Q: The target is bacterial ketosteroid isomerase, with this sequence: MAQFDHRILIVTVYAAFNARAIDEVLANMHPDVDWPNGWEGGRVIGHEAVRDYWTRQWEVLNPRVEPLGCETDAAGFIVVDVHQVVKDLSGNTLNDGMIQHIYQLEDGLIKRMVIRNG

The starting minibinder has this sequence: SEEEVKEKIRAQVKVIARLSPAKQEQIASQLAALIDDPEAGRRLKAALLRAARNGADDESTEAFLEEVRRFGLLEEVKRILLELLQQQNKRVM

Folding the sequences together gives this model.
């Protein structure tokens, strides 16, 4: 099975997220994307649910996510090592650490993401 | 300054208000448990929960801050809440 290298997609998505360019992020996602609501619990489905989740979060948090590397595993999932810094809007650092984001693509678009241990 | 500490706590209360009711209760209980004076712990727990359940509105947030100030615990509450919130914000994107 061919290994995919999706570094350009990953760099683009994380840069757009950090820039709060939500329409650019969503343009790389399947219309039925399955995204974790890691902050509040559970998962959200679809572009509008992802937009709502991030909009609520950004009212109180200022997250920054930096992809440090990505590799495609044997099952075809994209594993991204992420340095994550989360501050509240007053500058308190609530998280500064490493975490993994695991992506599944469908037709070149993000279909599902799962957060795994940092 | 005292006002800088209060502003940090205001931001903490806003984050707490967006957490689930169960997590709000957990954080408020943990705050109370880490405060040496049991009466201060009880009053601060109640005031924090009221602020969180009211969506961190100005009136209830300022009532919480006044309770914290009255017990002389502004720096301690800022530090405790920061540590408790650092456990809650590992999964954000």
């Amino acid at each position: 099975m061919a290994q995919f290298d999706h570094r350009i997609l990953i760099v683009t998505v994380y840069a757009a997220f950090n820039a709060r360019a939500i329409d650019e992020v969503l343009a790389n996602m399947h219309p039925d994307v399955d995204w974790p609501n890691g902050w509040e619990g559970g998962r959200v489905i679809g572009h509008e649910a992802v937009r709502d989740y991030w909009t609520r979060q950004w009212e109180v948090l200022n997250p920054r996510v930096e992809p440090l590397g990505c590799e495609t595993d044997a099952a075809g999932f994209i594993v991204v090592d992420v340095h994550q810094v989360v501050k509240d809007l007053s500058g308190n650092t609530l998280n500064d650490g490493m975490i993994q984001h695991i992506y599944q693509l469908e037709d070149g678009l993000i279909k599902r993401m799962v957060i795994r241990n940092g | 300054s005292e006002e800088e500490v209060k502003e940090k706590i205001r931001a903490q209360v806003k984050v707490i208000a967006r957490l689930s009711p169960a997590k709000q209760e957990q954080i408020a209980s943990q705050l109370a448990a880490l405060i040496d004076d049991p009466e201060a712990g009880r009053r601060l727990k109640a005031a924090l929960l009221r602020a969180a359940r009211n969506g961190a509105d100005d009136e209830s947030t300022e009532a919480f801050l006044e309770e914290v100030r009255r017990f002389g615990l502004l720096e301690e509450v800022k530090r405790i809440l920061l540590e408790l919130l650092q456990q809650q914000n590992k999964r954000v994107m």

A: Every structure discussed here is a computed model of target and binder together, so the outcomes are predictions, not measurements.

Q: What happens with E7N and Q12H together, in the binder's helix 1?

A: The pair is predicted to impair binding. Originally, E7 grazes the target's S90, and Q12 grazes its D88 and N92. The variant cannot be placed reliably on the target, so its contacts are unknown and neither substitution can be singled out. The starting design remains the current lead.

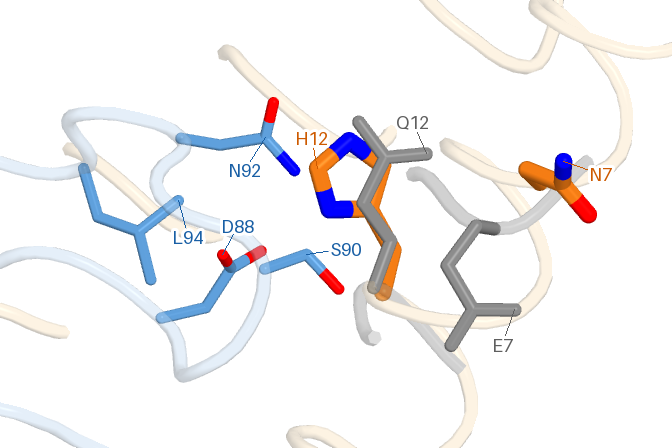
E7N and Q12H are shown with old side chains in gray, new ones in orange, and target residues D88, S90, N92 and L94 in blue. In every panel, a dashed line is a polar contact in that particular model; only those that persist from model to model count as bonds in the text.

Q: And Q12G alone?

A: This too is expected to be a weaker binder. Again the pose is uncertain. Since Q12 only brushes the target, one possible cause is that flexible glycine destabilizes helix 1.

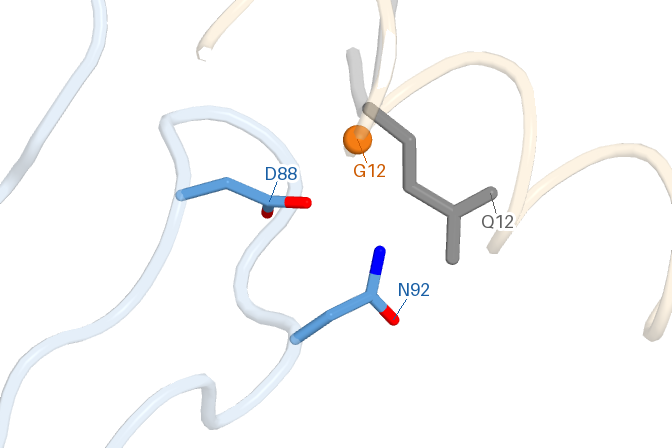
Q12G is shown near target residues D88 and N92.

Q: What does R18W do, further along helix 1?

A: Predicted affinity rises, and this variant becomes the current lead. Arginine lies against the target's W39, E59 and V60, forming a salt bridge with E59 and a hydrogen bond to the R56 backbone. Tryptophan gives up those polar links and rests against the target's W39, Q57 and V60. Elsewhere, binder V92 gains contact with target P63, while binder N89 and R91 lose hydrogen bonds. A broad nonpolar surface apparently suits this patch better than a charge.

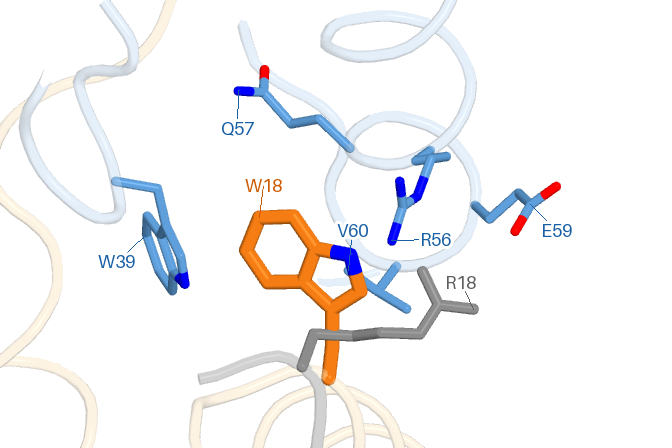
R18W is shown among target residues W39, R56, Q57, E59 and V60.

Q: How about K90I, in the binder's C-terminal loop?

A: It is predicted to improve binding and joins R18W in the current lead. Both lysine and isoleucine hydrogen-bond through their backbone to target Q84, so that contact doesn't explain the gain. Nearby, binder L85 now meets target L94, and the backbone of binder V92 bonds to Q84. The branched, nonpolar isoleucine may help the loop settle.

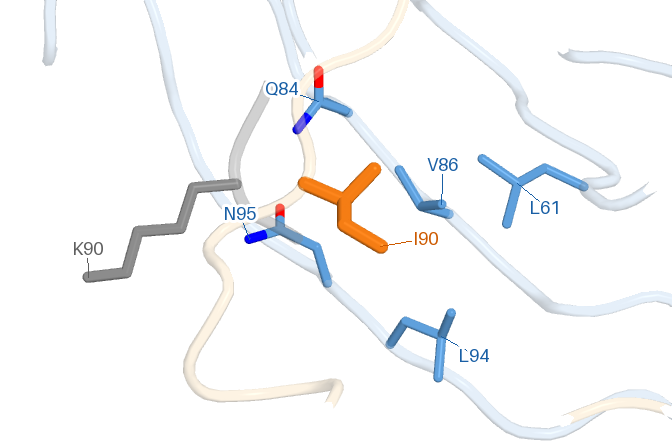
K90I is shown with target residues L61, Q84, V86, L94 and N95.

Q: Back in helix 1, what comes of V15F?

A: The variant is predicted to bind worse, so valine stays. Valine sits against the target's L61 and L94. Phenylalanine keeps both and also reaches its W39 and V60, while binder R91 picks up target I99. Added contacts alone don't account for the decline, but the ring may be too bulky to fit comfortably.

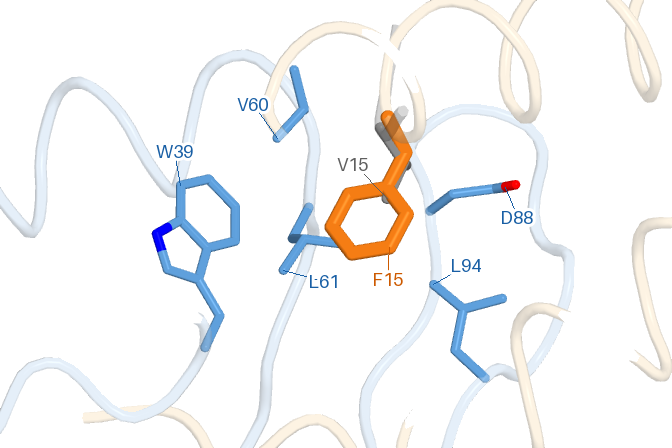
V15F is shown with target residues W39, V60, L61, D88 and L94.

Q: What about L82Y in helix 5, with N89R in the loop after it?

A: Predicted affinity falls, and neither is kept. Leucine rests against target N92, whereas tyrosine only skims N92 and T93. Binder position 89 stays peripheral, brushing target N95 and, as arginine, G118. Binder W18 also loses contact with target R56. Looser packing at position 82 could be responsible, though the two effects aren't separated.

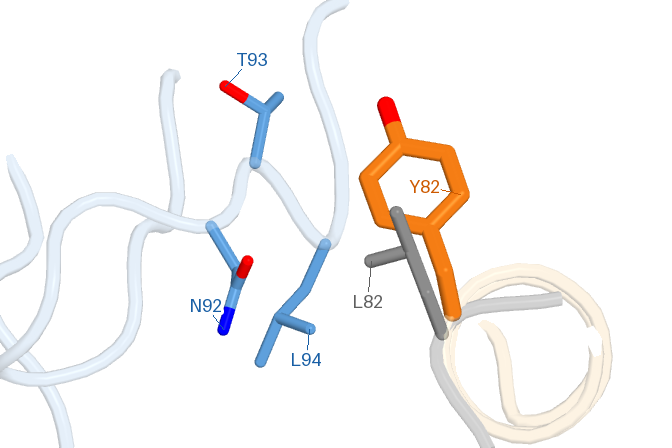
L82Y is shown beside target residues N92, T93 and L94.

Q: How do W18R and I90S fare together?

A: They are predicted to impair binding, leaving the current lead as it is. Arginine regains its links to target E59 and R56 but lacks tryptophan's packing against target W39, Q57 and L61. Serine keeps the backbone bond to target Q84 and adds contact with N95, while binder V92 loses its own bond to Q84. Both substitutions remove nonpolar surface, so either could contribute.

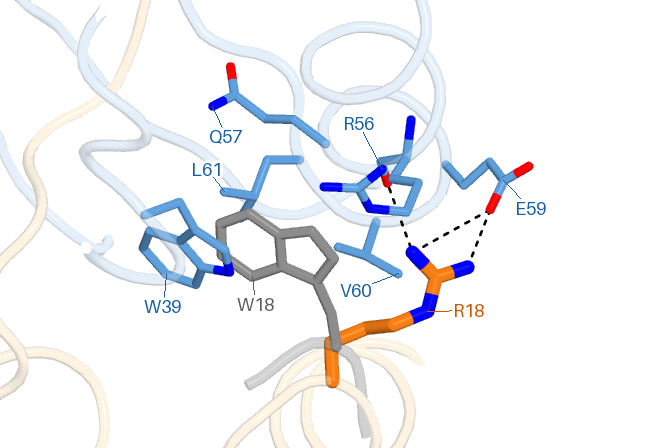
W18R is shown with target residues W39, R56, Q57, E59, V60 and L61.

Q: What follows from L19M, just after helix 1, combined with K78F in helix 5?

A: This is expected to be a stronger binder, and both substitutions enter the current lead. Leucine hardly reaches target W39, but methionine lies against it. Lysine has no lasting target contact, but phenylalanine meets target N92. The binder's A11, I90 and R91 also gain contacts with the target's L89, L94 and I99, respectively. Sulfur often pairs well with aromatic rings, and a phenyl ring can cover a flat amide, so both changes plausibly help.

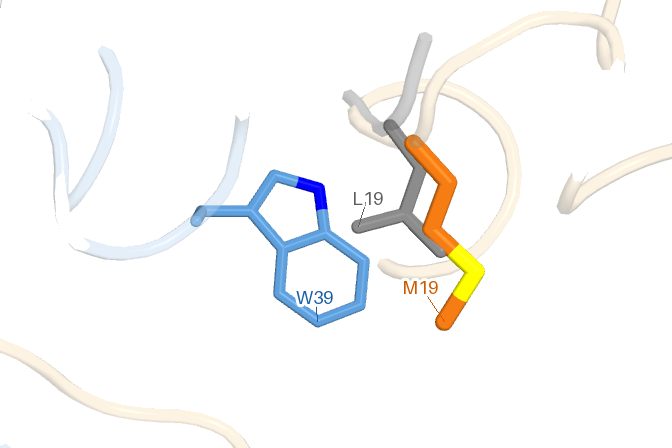
L19M is shown next to target residue W39.

Q: What is the effect of A11R in helix 1 plus R91K in the terminal loop?

A: Predicted affinity is about the same, and the pair isn't adopted. Alanine nestles against the target's D88, L89 and S90, while arginine contacts and hydrogen-bonds to the latter two. At binder position 91, lysine keeps target I115 and exchanges I99 for G38. Binder V15 loses target L94, so gains and losses may cancel.

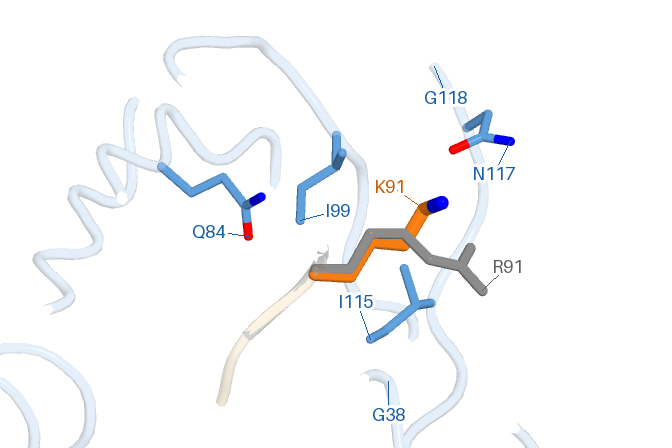
R91K is shown with target residues including G38, I99 and I115.

Q: And if A11R comes with V15Y?

A: Predicted affinity falls sharply, and the current lead stands. R11 makes the same contacts as in the previous variant. Tyrosine keeps target L61 and reaches W39 and V60, but loses valine's contact with L94. Binder W18 also trades target L61 for R56. Given the V15F result, crowding by a ring at position 15 is the likelier cause, although V15Y isn't examined alone.

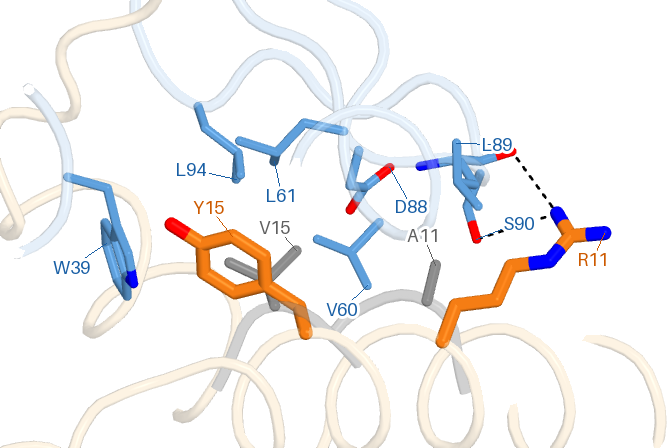
V15Y and A11R are shown with target residues W39, V60, L61, D88, L89, S90 and L94.

Q: What does F78N do in helix 5?

A: The variant is predicted to bind worse, so phenylalanine is retained. Its contact with target N92 disappears, asparagine finds no stable partner, and binder A11 loses target L89. This suggests that the large ring contributes in its own right, while leaving the contribution of binder M19 open.

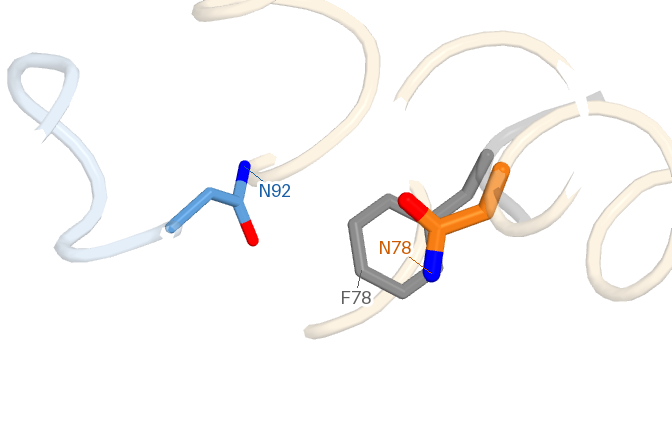
F78N is shown near target residue N92.

Q: How does the terminal loop respond to N89G?

A: Predicted binding is essentially unchanged, and asparagine stays. Either residue makes only glancing contact with target N95, though with glycine the backbone of binder I90 gains a hydrogen bond to N95. The asparagine side chain seems to add little.

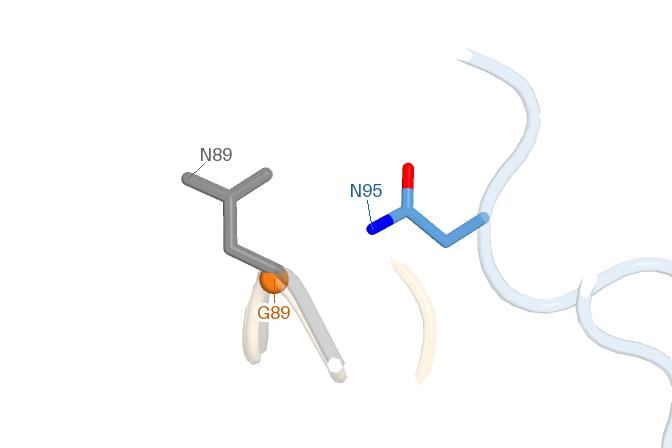
N89G is shown beside target residue N95.

Q: What about Q86R, in helix 5?

A: It is expected to bind about as well as the current lead and isn't carried forward. Like glutamine, arginine hydrogen-bonds to the backbone of target T93 and leans on L94, so either long polar side chain appears able to do the job. Binder A11 and R91 lose their respective contacts with target L89 and I99, at no evident cost.

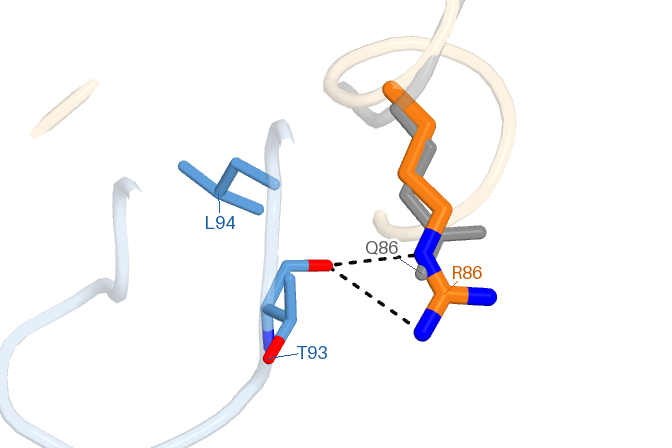
Q86R is shown with target residues T93 and L94.

Q: Returning to helix 1, what happens with W18N?

A: A weaker binder is predicted, so tryptophan remains. In the current lead, W18 touches the target's W39, Q57, V60 and L61, and its backbone hydrogen-bonds to W39. Asparagine keeps only the packing against W39 and V60. Binder R91 regains a backbone bond to W39, but that apparently cannot make up for a small polar residue covering less of the patch.

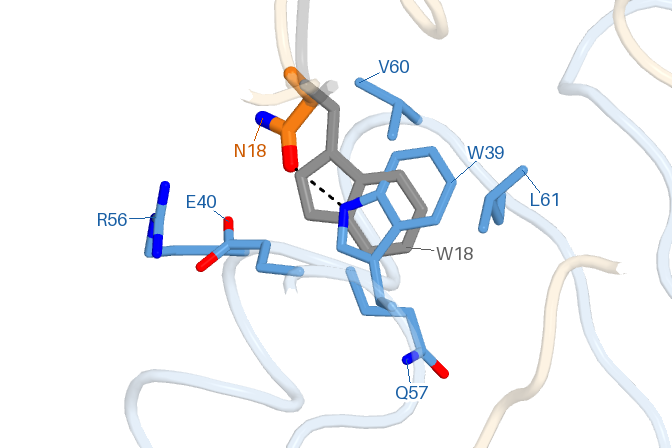
W18N is shown among target residues W39, E40, R56, Q57, V60 and L61.

Q: What does the charge reversal R91E do in the terminal loop?

A: Predicted affinity holds roughly steady, and the current lead is unchanged. Arginine contacts the target's I99 and I115, while glutamate keeps I115 and hydrogen-bonds to target N117. Binder V92 loses its bond to target Q84. The sign of the charge seems to matter little here.

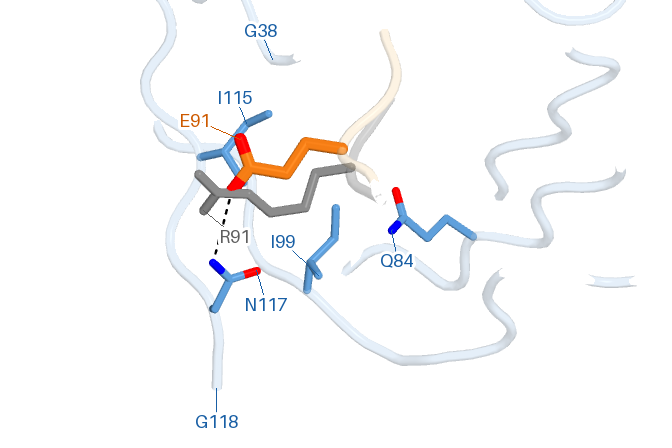
R91E is shown with target residues including Q84, I99, I115 and N117.

Q: How does W18M compare?

A: It is predicted to bind about equally well, and tryptophan is kept. Methionine holds on to the target's W39 and V60 and adds R56, but gives up Q57, L61 and the backbone bond to W39. Binder V15 now reaches W39 too. Alongside the arginine and asparagine results, this suggests that position 18 needs a sizable nonpolar side chain, which need not be aromatic.

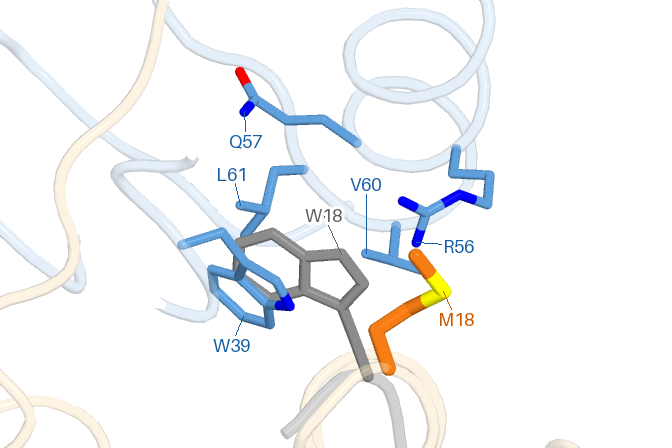
W18M is shown with target residues W39, R56, Q57, V60 and L61.

Q: And R91L, in the terminal loop?

A: There is no clear change in predicted affinity, so arginine stays. Leucine touches target G38 in place of I99 and I115, and binder I90 gains a backbone bond to target N95. Position 91 appears to accept positive, negative and nonpolar side chains alike.

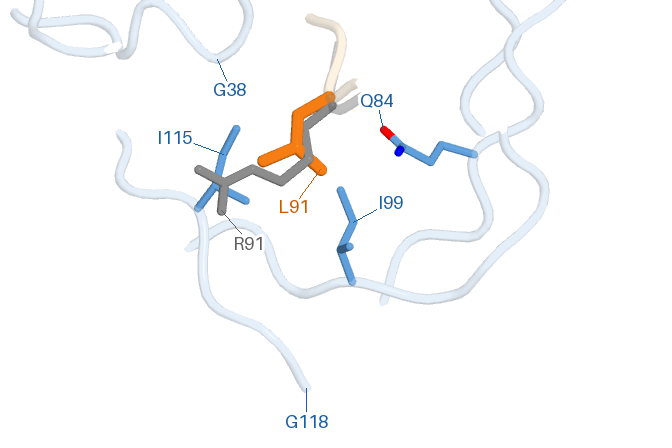
R91L is shown with target residues including G38, I99 and I115.

Q: What about I90W, next door?

A: Binding is expected to be much the same, and isoleucine is retained. Isoleucine contacts the target's W39 and L94, whereas tryptophan spreads over its L61, V86, L94 and N95. Both keep the backbone bond to target Q84. The binder's A11, V15 and R91 each lose some contact, which may offset the wider reach.

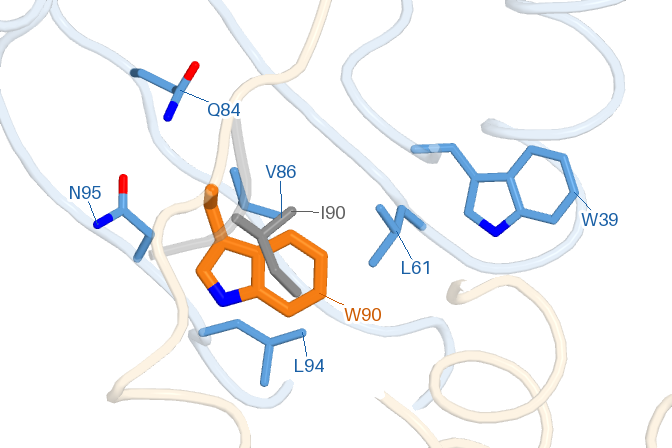
I90W is shown among target residues W39, L61, Q84, V86, L94 and N95.

Q: Which design comes out best overall?

A: The current lead, carrying R18W, L19M, K78F and K90I. It is predicted to bind far better than the starting design, and its interface is modeled with confidence.

Its sequence is: SEEEVKEKIRAQVKVIAWMSPAKQEQIASQLAALIDDPEAGRRLKAALLRAARNGADDESTEAFLEEVRRFGLLEEVFRILLELLQQQNIRVM

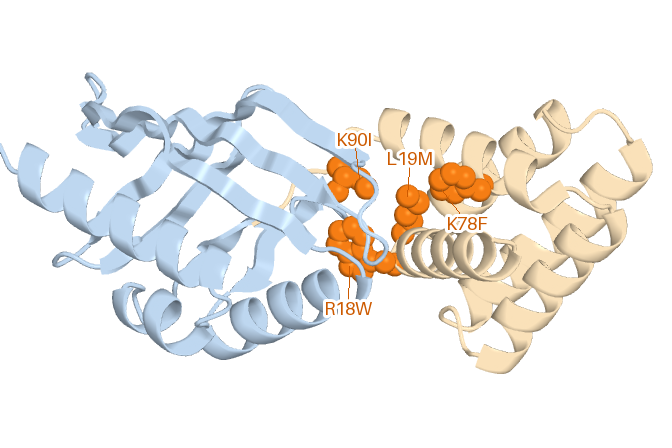
The final complex is shown with the target in pale blue, the binder in pale orange, and the side chains changed by R18W, L19M, K78F and K90I as orange spheres.

Q: What does this target want from a binder?

A: The predictions favor nonpolar side chains sized to their sites. Binder position 18 does best with tryptophan or methionine against the target's W39 and V60, with binder M19 also meeting W39. Position 15 favors compact valine against target L61 and L94, and position 78 favors phenylalanine against target N92. Position 90 suits isoleucine or tryptophan near target L94, with its backbone bonded to Q84. At position 86, glutamine or arginine supplies a hydrogen bond to target T93.

The binder's tail appears to be an anchor. V92 contacts the target's Q57, P63, Q84 and V86, and M93 sits among its Y14, F17, W35, V65 and H101. Neither is varied, so their importance is inferred from contacts alone. Binder position 91 tolerates varied chemistry, and position 89 accepts glycine.

The predictions argue against aromatic rings at binder position 15, arginine or asparagine at 18, asparagine at 78 and glycine at 12. They also caution against judging a substitution by added contacts or a salt bridge alone, since either can accompany lower predicted affinity.